# Fitting a minibinder to bacterial phosphoglycerate mutase

The surface that this binder covers on bacterial phosphoglycerate mutase includes a glycine-containing loop with a tyrosine, a helix bearing tryptophans and glutamates, and a cluster of charged residues. The binder has 63 residues, arranged as three helices and a short tail.

Target sequence: MNKLAYQHYSVTADLLEKVPSDRAVVILLRHSIRDELPPDGIGYMLPITEEGKQQGAKFGQILGDRLKTLHSSPLARCVETAEALNKGAGLDLPITEDRLLGDPGAFVIDGEIAWSNWERLGSKGVMRHLVTENDALPGMARPGEAAHRLVSHMLAASENRLGVHVFVTHDSLVMATAARLLGEPLDQGSYPDYLEGVFFWQGDGGIHTAYRSWFSVREPLLAGL

Starting binder: SEERRERLKRRMKELAKEEGISMLEAAERVEEEIRRFEEDPEEALRLLKELKRIAFSYGLKEK

Computed backbone of the complex, before any changes:
Amino acid sequence: MNKLAYQHYSVTADLLEKVPSDRAVVILLRHSIRDELPPDGIGYMLPITEEGKQQGAKFGQILGDRLKTLHSSPLARCVETAEALNKGAGLDLPITEDRLLGDPGAFVIDGEIAWSNWERLGSKGVMRHLVTENDALPGMARPGEAAHRLVSHMLAASENRLGVHVFVTHDSLVMATAARLLGEPLDQGSYPDYLEGVFFWQGDGGIHTAYRSWFSVREPLLAGL
Amino acid sequence: SEERRERLKRRMKELAKEEGISMLEAAERVEEEIRRFEEDPEEALRLLKELKRIAFSYGLKEK
Repeated sequence: MNKLAYQHYSVTADLLEKVPSDRAVVILLRHSIRDELPPDGIGYMLPITEEGKQQGAKFGQILGDRLKTLHSSPLARCVETAEALNKGAGLDLPITEDRLLGDPGAFVIDGEIAWSNWERLGSKGVMRHLVTENDALPGMARPGEAAHRLVSHMLAASENRLGVHVFVTHDSLVMATAARLLGEPLDQGSYPDYLEGVFFWQGDGGIHTAYRSWFSVREPLLAGL
Repeated sequence: SEERRERLKRRMKELAKEEGISMLEAAERVEEEIRRFEEDPEEALRLLKELKRIAFSYGLKEK
């Protein structure tokens, strides 16, 4: 009798089969499995688990030679996820650390000013604002603009190289960016799982987005309006 | 309290400037300082909880 461990990458791997194979495709990907953060710790250096390394490597193997560039939030769990993808794919790609992916991420402009938003609204309140409201919270970017800028940044960083370009980040960035590019508020408290990601590519009609069962096409953000 | 918050923010700013690191990286250093040097365990816990609330805006998430 076998009990199969849940493969956290499975939703993302299934989507990979539905995205184009003839152009650059970006994945904004939540890091792999970590232990629970202690209630009194920052967790900047908290690593992914051994199972997290294994599942990261299995997803890396599925990506294989399609994997072209790796980018990561500077937090240890994101870097280690990118390392696991490299190992699984049998590659040794450089991992580009990117502070739009975390510390502080694309939605925070000035953390000194922004910190009080969590005190006032709670984590759920801030997240609801990021997925539903148009105005900027103090010290934070306008959510729709930040999401579109992040996607444009990732597409530009891929340099139109055929293959998959992976950007490892945190659950809040995946959720807010997916919500804004899909036009869906994604507010059921259903955060992305470990190794769950949203896909973006340039195609007919603009930027294509795929997340779980949702697909959308949006015109690019117009520079200089 | 507010005095603890301002003390922590000041220390984080000092470390960030001195070492050329981010505020979240500085918060990790301040956590280590509290754990190593605060002799009163109840005060240490209060400081750590306040530090975590400050750090949320620098990319720390509850999940």

Binder helix 2 lies along the target loop from D40 to Y44, helices 1 and 3 meet the target helix around W115, and the tail reaches target R30 and R34. All structures and outcomes here come from comparing computed models, and none is measured. Each candidate is built on and compared with the baseline, the best design so far.

## Helix 3 and the tail

With R53M and F56L, the predicted affinity of the binder rises. Binder R53 forms a salt bridge with target E119, whereas M53 rests against both W118 and E119. The smaller binder L56 keeps its predecessor's contact with target W118. Flexible nonpolar side chains may suit the tryptophan ring, though neither substitution can be credited alone. Both enter the baseline.

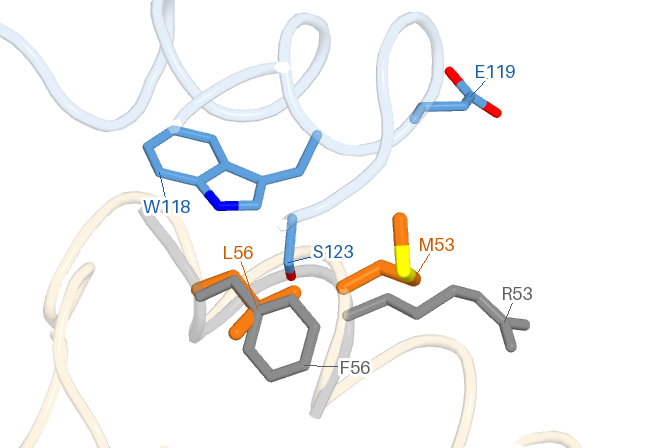
R53M and F56L beside target W118, E119 and S123, with old side chains gray, new ones orange and target residues blue. Each close-up shows one of several predicted models, with close polar atoms joined by dashes; a bond that most other predictions lack is treated as absent in the text.

The pair E25F and K63H is predicted to be strongly affinity-enhancing. Binder F25 gives up a salt bridge with target R99, but removes a negative charge near D103 and lies against M45 as well as Y44. Binder H63 hydrogen-bonds to target D171, which the lysine only leaned on, and touches Y191. Either site could supply the gain, and both substitutions are carried forward.

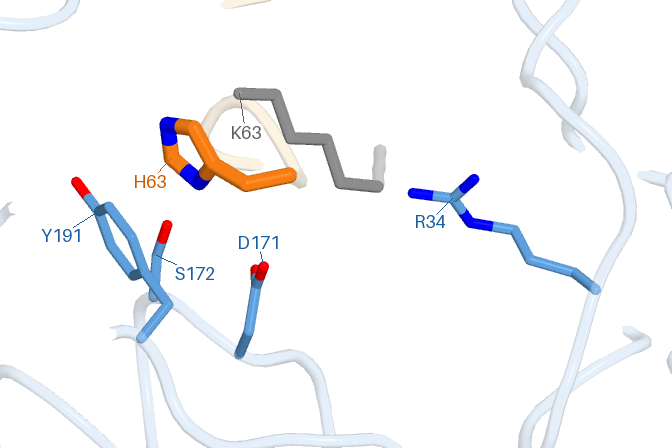
K63H near target R34, D171 and Y191, with the old binder laid onto the new pose.

Under K61T and H63G, the computed affinity moves sharply downward. In the baseline, the backbone of binder K61 bonds to target S172, and binder H63 engages target D171 and Y191. Glycine removes the histidine ring and may loosen the tail, but this candidate cannot be placed reliably, so its contacts are unknown.

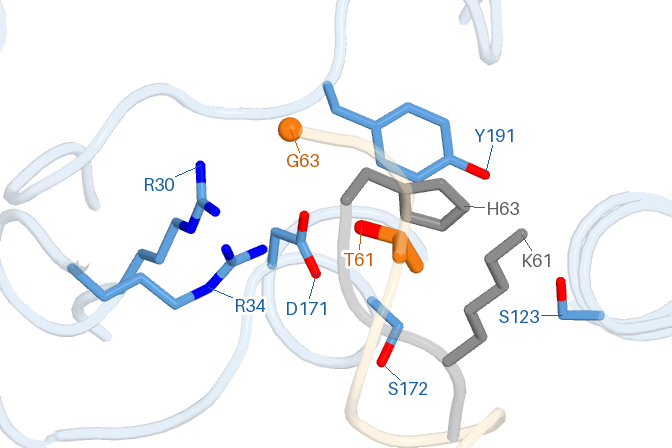
K61T and H63G near target R30, R34, D171, S172 and Y191.

The candidate with L45Y, Y58R and K61M, modelled with the target, is seemingly a much weaker binder. Binder L45 only grazes target D40, and binder K61 bonds through its backbone, while binder Y58 covers target G111 and bonds to the E112 backbone. Losing that tyrosine is a plausible cause, with no dependable structure to confirm it.

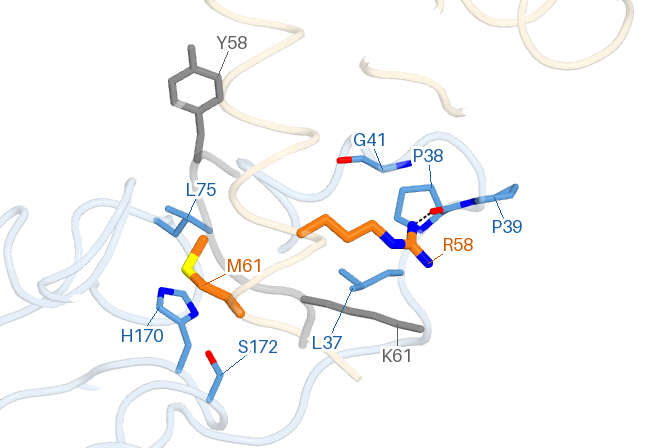
Y58R and K61M with target L37, P39, L75, H170 and S172.

## Helix 2 and the neighbouring helices

Once K13L and E31F are made, the binder is expected to grip far more loosely than the baseline. Binder K13 pairs with target E112, and binder E31 bonds to the backbone of target I42. Nonpolar side chains can do neither, which may explain why no clear binding arrangement emerges.

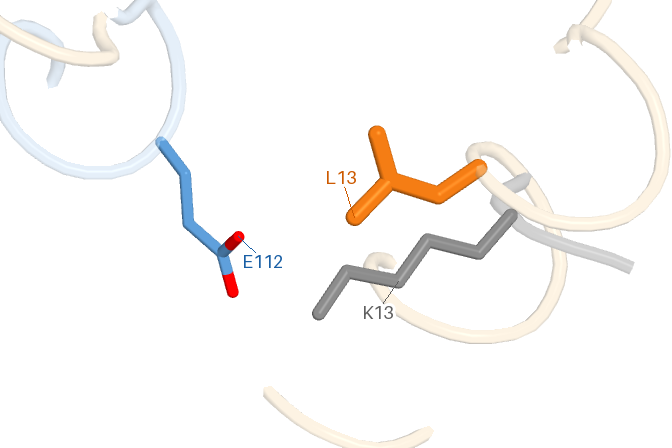
K13L beside target E112, with the variant laid onto the earlier pose.

With L24M, S57N and L60I, predicted affinity falls steeply, and the binder's placement becomes uncertain. Binder S57 nestles among target G111, A114, W115 and W118, where asparagine may be too large. The packing of binder L24 on target Y44 and of binder L60 on target W118 could also suffer.

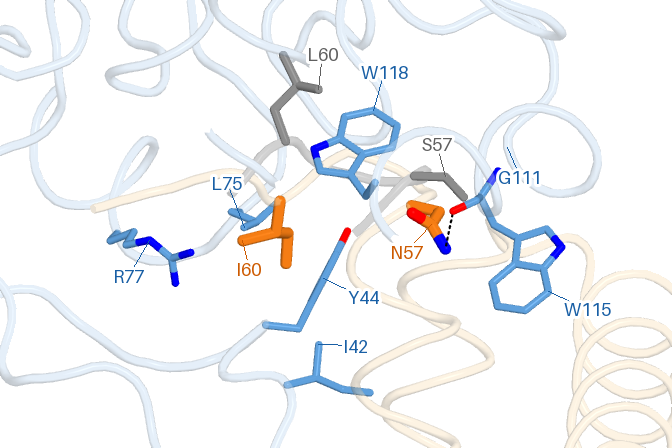
S57N and L60I with target I42, Y44, G111, W115 and W118.

The combination F25E, E28R and L51F is computed to be strongly affinity-reducing. Binder E28 bonds to the backbone of target G43 and Y44, while binder L51 scarcely reaches target I42. A carboxylate can accept hydrogen bonds from backbone amides and arginine cannot, so E28R is a reasonable suspect, although the new complex is too uncertain to inspect.

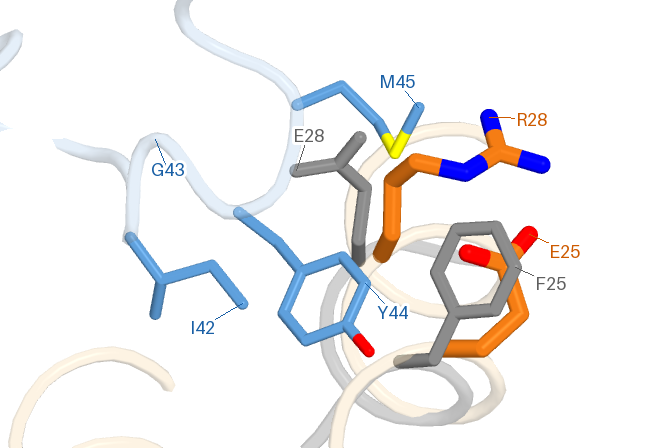
F25E and E28R beside target I42, G43, Y44 and M45.

Under K9L, L24Q and Y58L, modelled affinity moves far downward, leaving no trustworthy pose. Glutamine brings polarity where binder L24 sits against target I42, Y44 and D103. Binder position 58 loses its ring and hydroxyl, and binder K9's contact with target W115 is also at stake. Any of these could contribute.

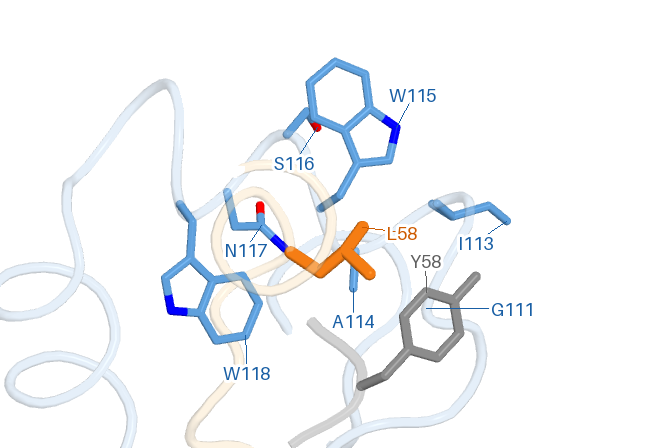
Y58L near target G111, A114, W115 and W118, with the variant laid onto the earlier pose.

The L24M and F25Y candidate, modelled in complex, appears to be a weaker binder. Binder M24 reaches target L75 but leaves I42, and binder Y25 keeps target Y44 but loses M45. Contacts with target A114, W115 and W118 also thin out, suggesting that small changes on helix 2 can shift how the whole binder sits.

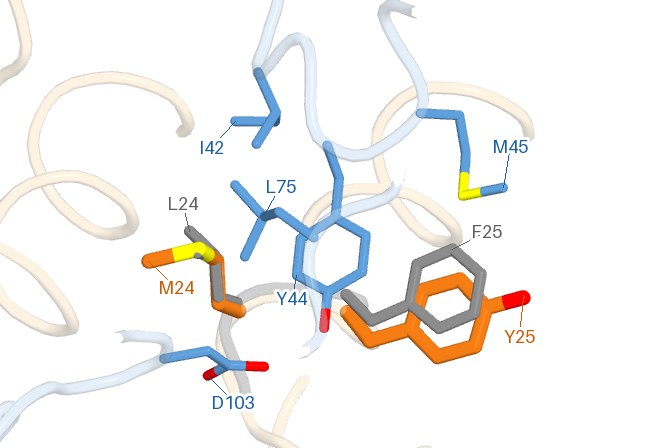
L24M and F25Y among target I42, Y44, M45, L75 and D103.

## The tryptophan patch and the charged sites

Once R5L, S57G and L60V are made, the predicted grip is far looser. Binder R5 lies on target W115 and pairs with E119, and binder S57 bonds to the target G111 backbone. The substitutions remove that charge and hydroxyl and shorten binder residue 60. Support around the tryptophans probably suffers, though no reliable structure shows how.

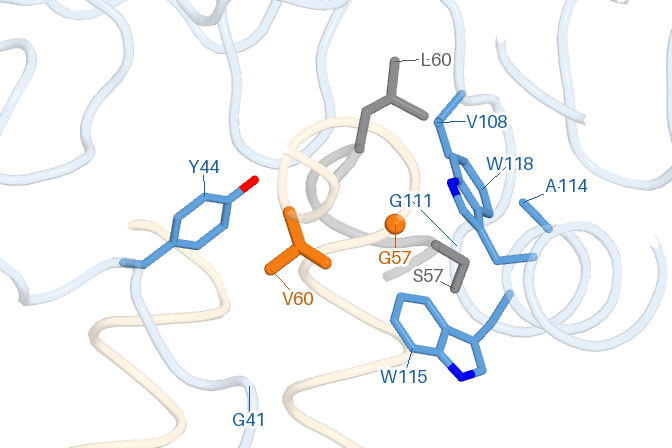
S57G and L60V with target G111, A114, W115 and W118.

With F25E and H63R, predicted affinity stays about where it was. Binder E25 regains both the salt bridge with target R99 and the like charge near D103. Binder R63 forms a salt bridge with target D171 and touches Y191, but approaches the positive R30. Gains and losses may cancel, or phenylalanine at binder position 25 may matter little. The baseline is unchanged.

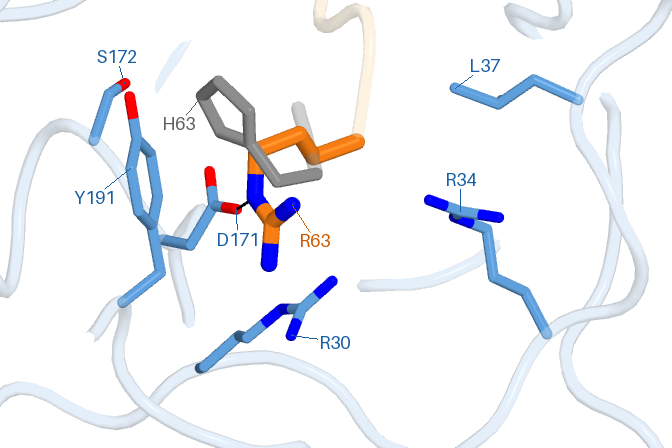
H63R among target R30, R34, D171 and Y191.

The pair R5K and E28N is predicted to be strongly affinity-reducing. Lysine keeps the charge that binder R5 offers target E119, but changes its shape. Asparagine is neutral and shorter than binder E28, so it may miss the backbone of target G43 and Y44. The model settles on no convincing arrangement, and the two effects cannot be separated.

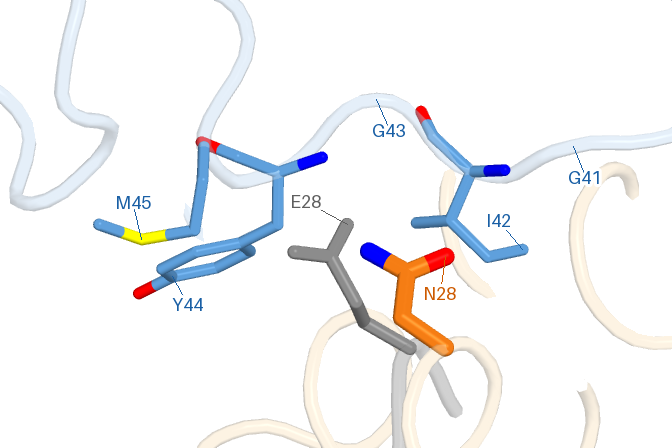
E28N beside target G41 to M45, with the variant laid onto the earlier pose.

Under K13A, S22T and F25V, computed affinity moves steeply downward. Alanine cannot replace binder K13's salt bridge to target E112, threonine adds bulk where binder S22 bonds to target D103, and valine offers less surface to target Y44 and M45. These remain possible causes, since the new contacts are unresolved.

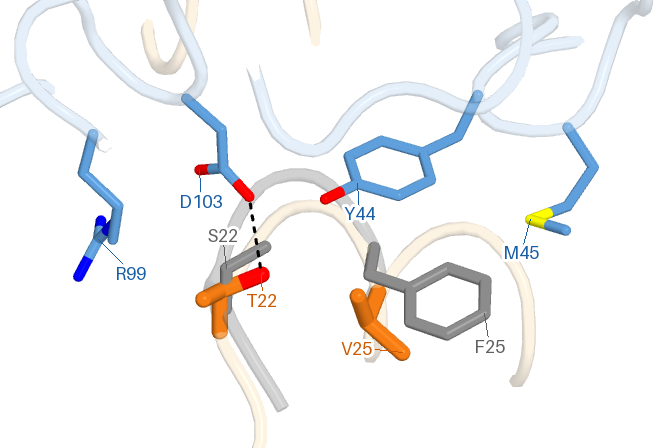
S22T and F25V near target Y44, M45, R99 and D103.

## The binder's loops and the face of helix 3

The candidate with K52F, K61T and H63G is seemingly a stronger binder in the model. Binder F52 stays against target D40 but gives up the lysine's bonds to the P38 and G41 backbone. The tail finds new partners through its own backbone: T61 bonds to target R77, and G63 to target R30 and H31 as well as D171.

The same two tail substitutions fared very badly on this baseline without K52F, so phenylalanine makes the difference in this setting, although its local contacts do not explain why. All three substitutions join the baseline.

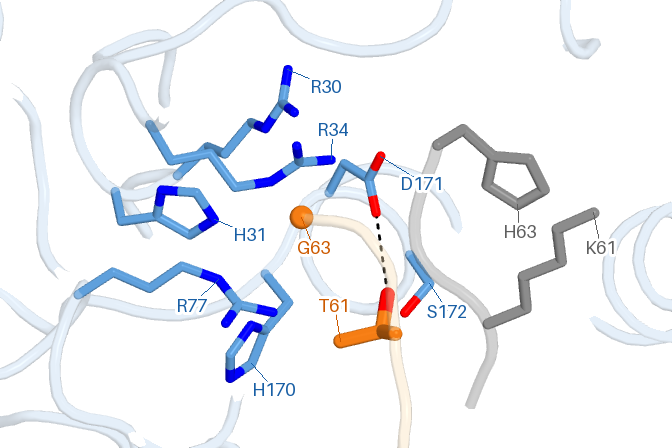
K61T and H63G near target R30, H31, R77 and D171, with the old binder laid onto the new pose.

Once S22A and K49R are made, the binder is expected to hold the target far more loosely, and its position is poorly defined. Binder K49 hardly meets target D40, whereas binder S22 hydrogen-bonds to target D103. Loss of the serine hydroxyl is the likelier cause, though it is not tested alone.

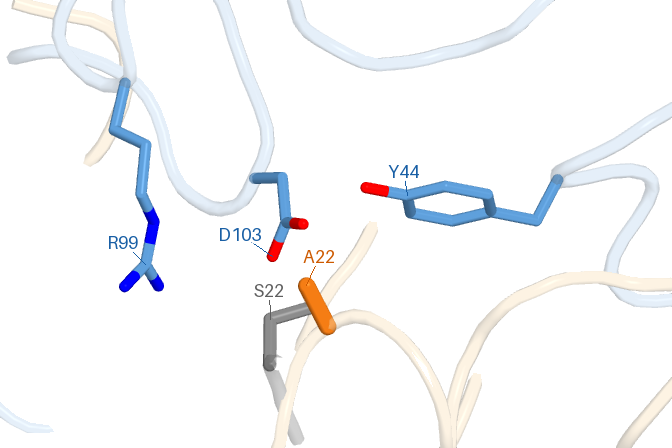
S22A near target Y44, R99 and D103, with the variant laid onto the earlier pose.

With L56F and Y58F, predicted affinity falls sharply. Binder F56 still touches target W118. Binder F58 rests on target G111 and E112 but loses the hydrogen bonds to the E112 backbone and side chain, and binder K9's salt bridge to that residue also disappears. The missing hydroxyl probably matters, although the bulkier F56 may contribute.

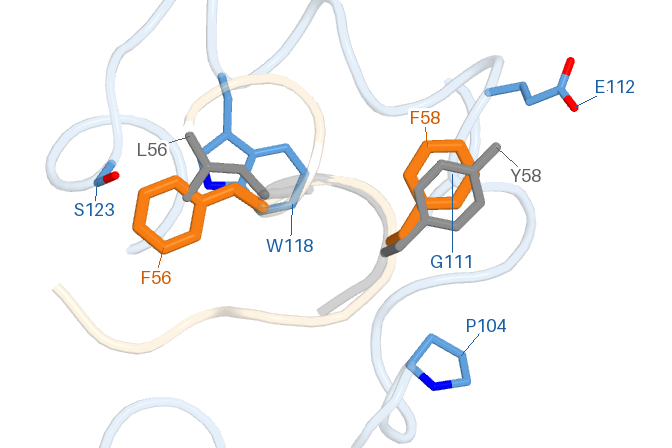
L56F and Y58F with target P104, G111, E112 and W118.

## The whole interface

The best design carries E25F, K52F, R53M, F56L, K61T and K63G. It is predicted to bind far better than the starting binder, with a confidently modelled interface.

Final binder: SEERRERLKRRMKELAKEEGISMLFAAERVEEEIRRFEEDPEEALRLLKELFMIALSYGLTEG

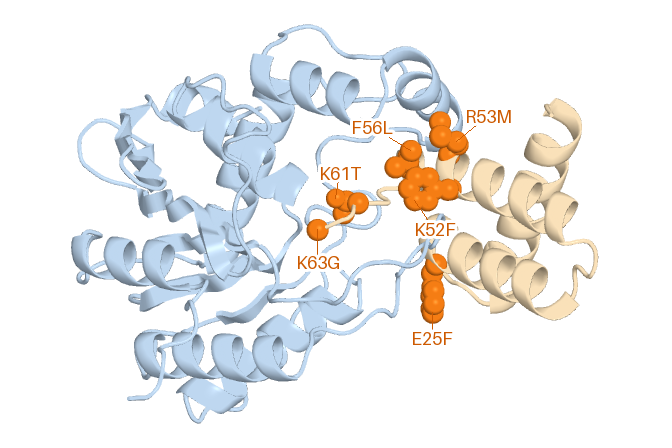
The final complex, with the target pale blue, the binder pale orange and side chains that differ from the start as orange spheres.

The predictions favor nonpolar packing held in register by polar anchors, though grouped substitutions leave most individual roles inferred. For packing, they favor binder M53 and L56 against target W118, and binder L24 and F25 against target Y44, with glutamate tolerated at binder position 25 alongside R63. A tail with T61 and G63, bonding through its backbone, is favored only in the company of binder F52.

The apparent anchors are binder E28 and E31 as acceptors for the target loop backbone, small hydroxyl side chains at binder positions 22 and 57 for target D103 and G111, and binder Y58 for target E112. Positive side chains at binder positions 5, 9 and 13 complement target E119 and E112. The predictions argue against stripping these polar groups, reversing their charge or altering their size, since every candidate that changes one fares far worse.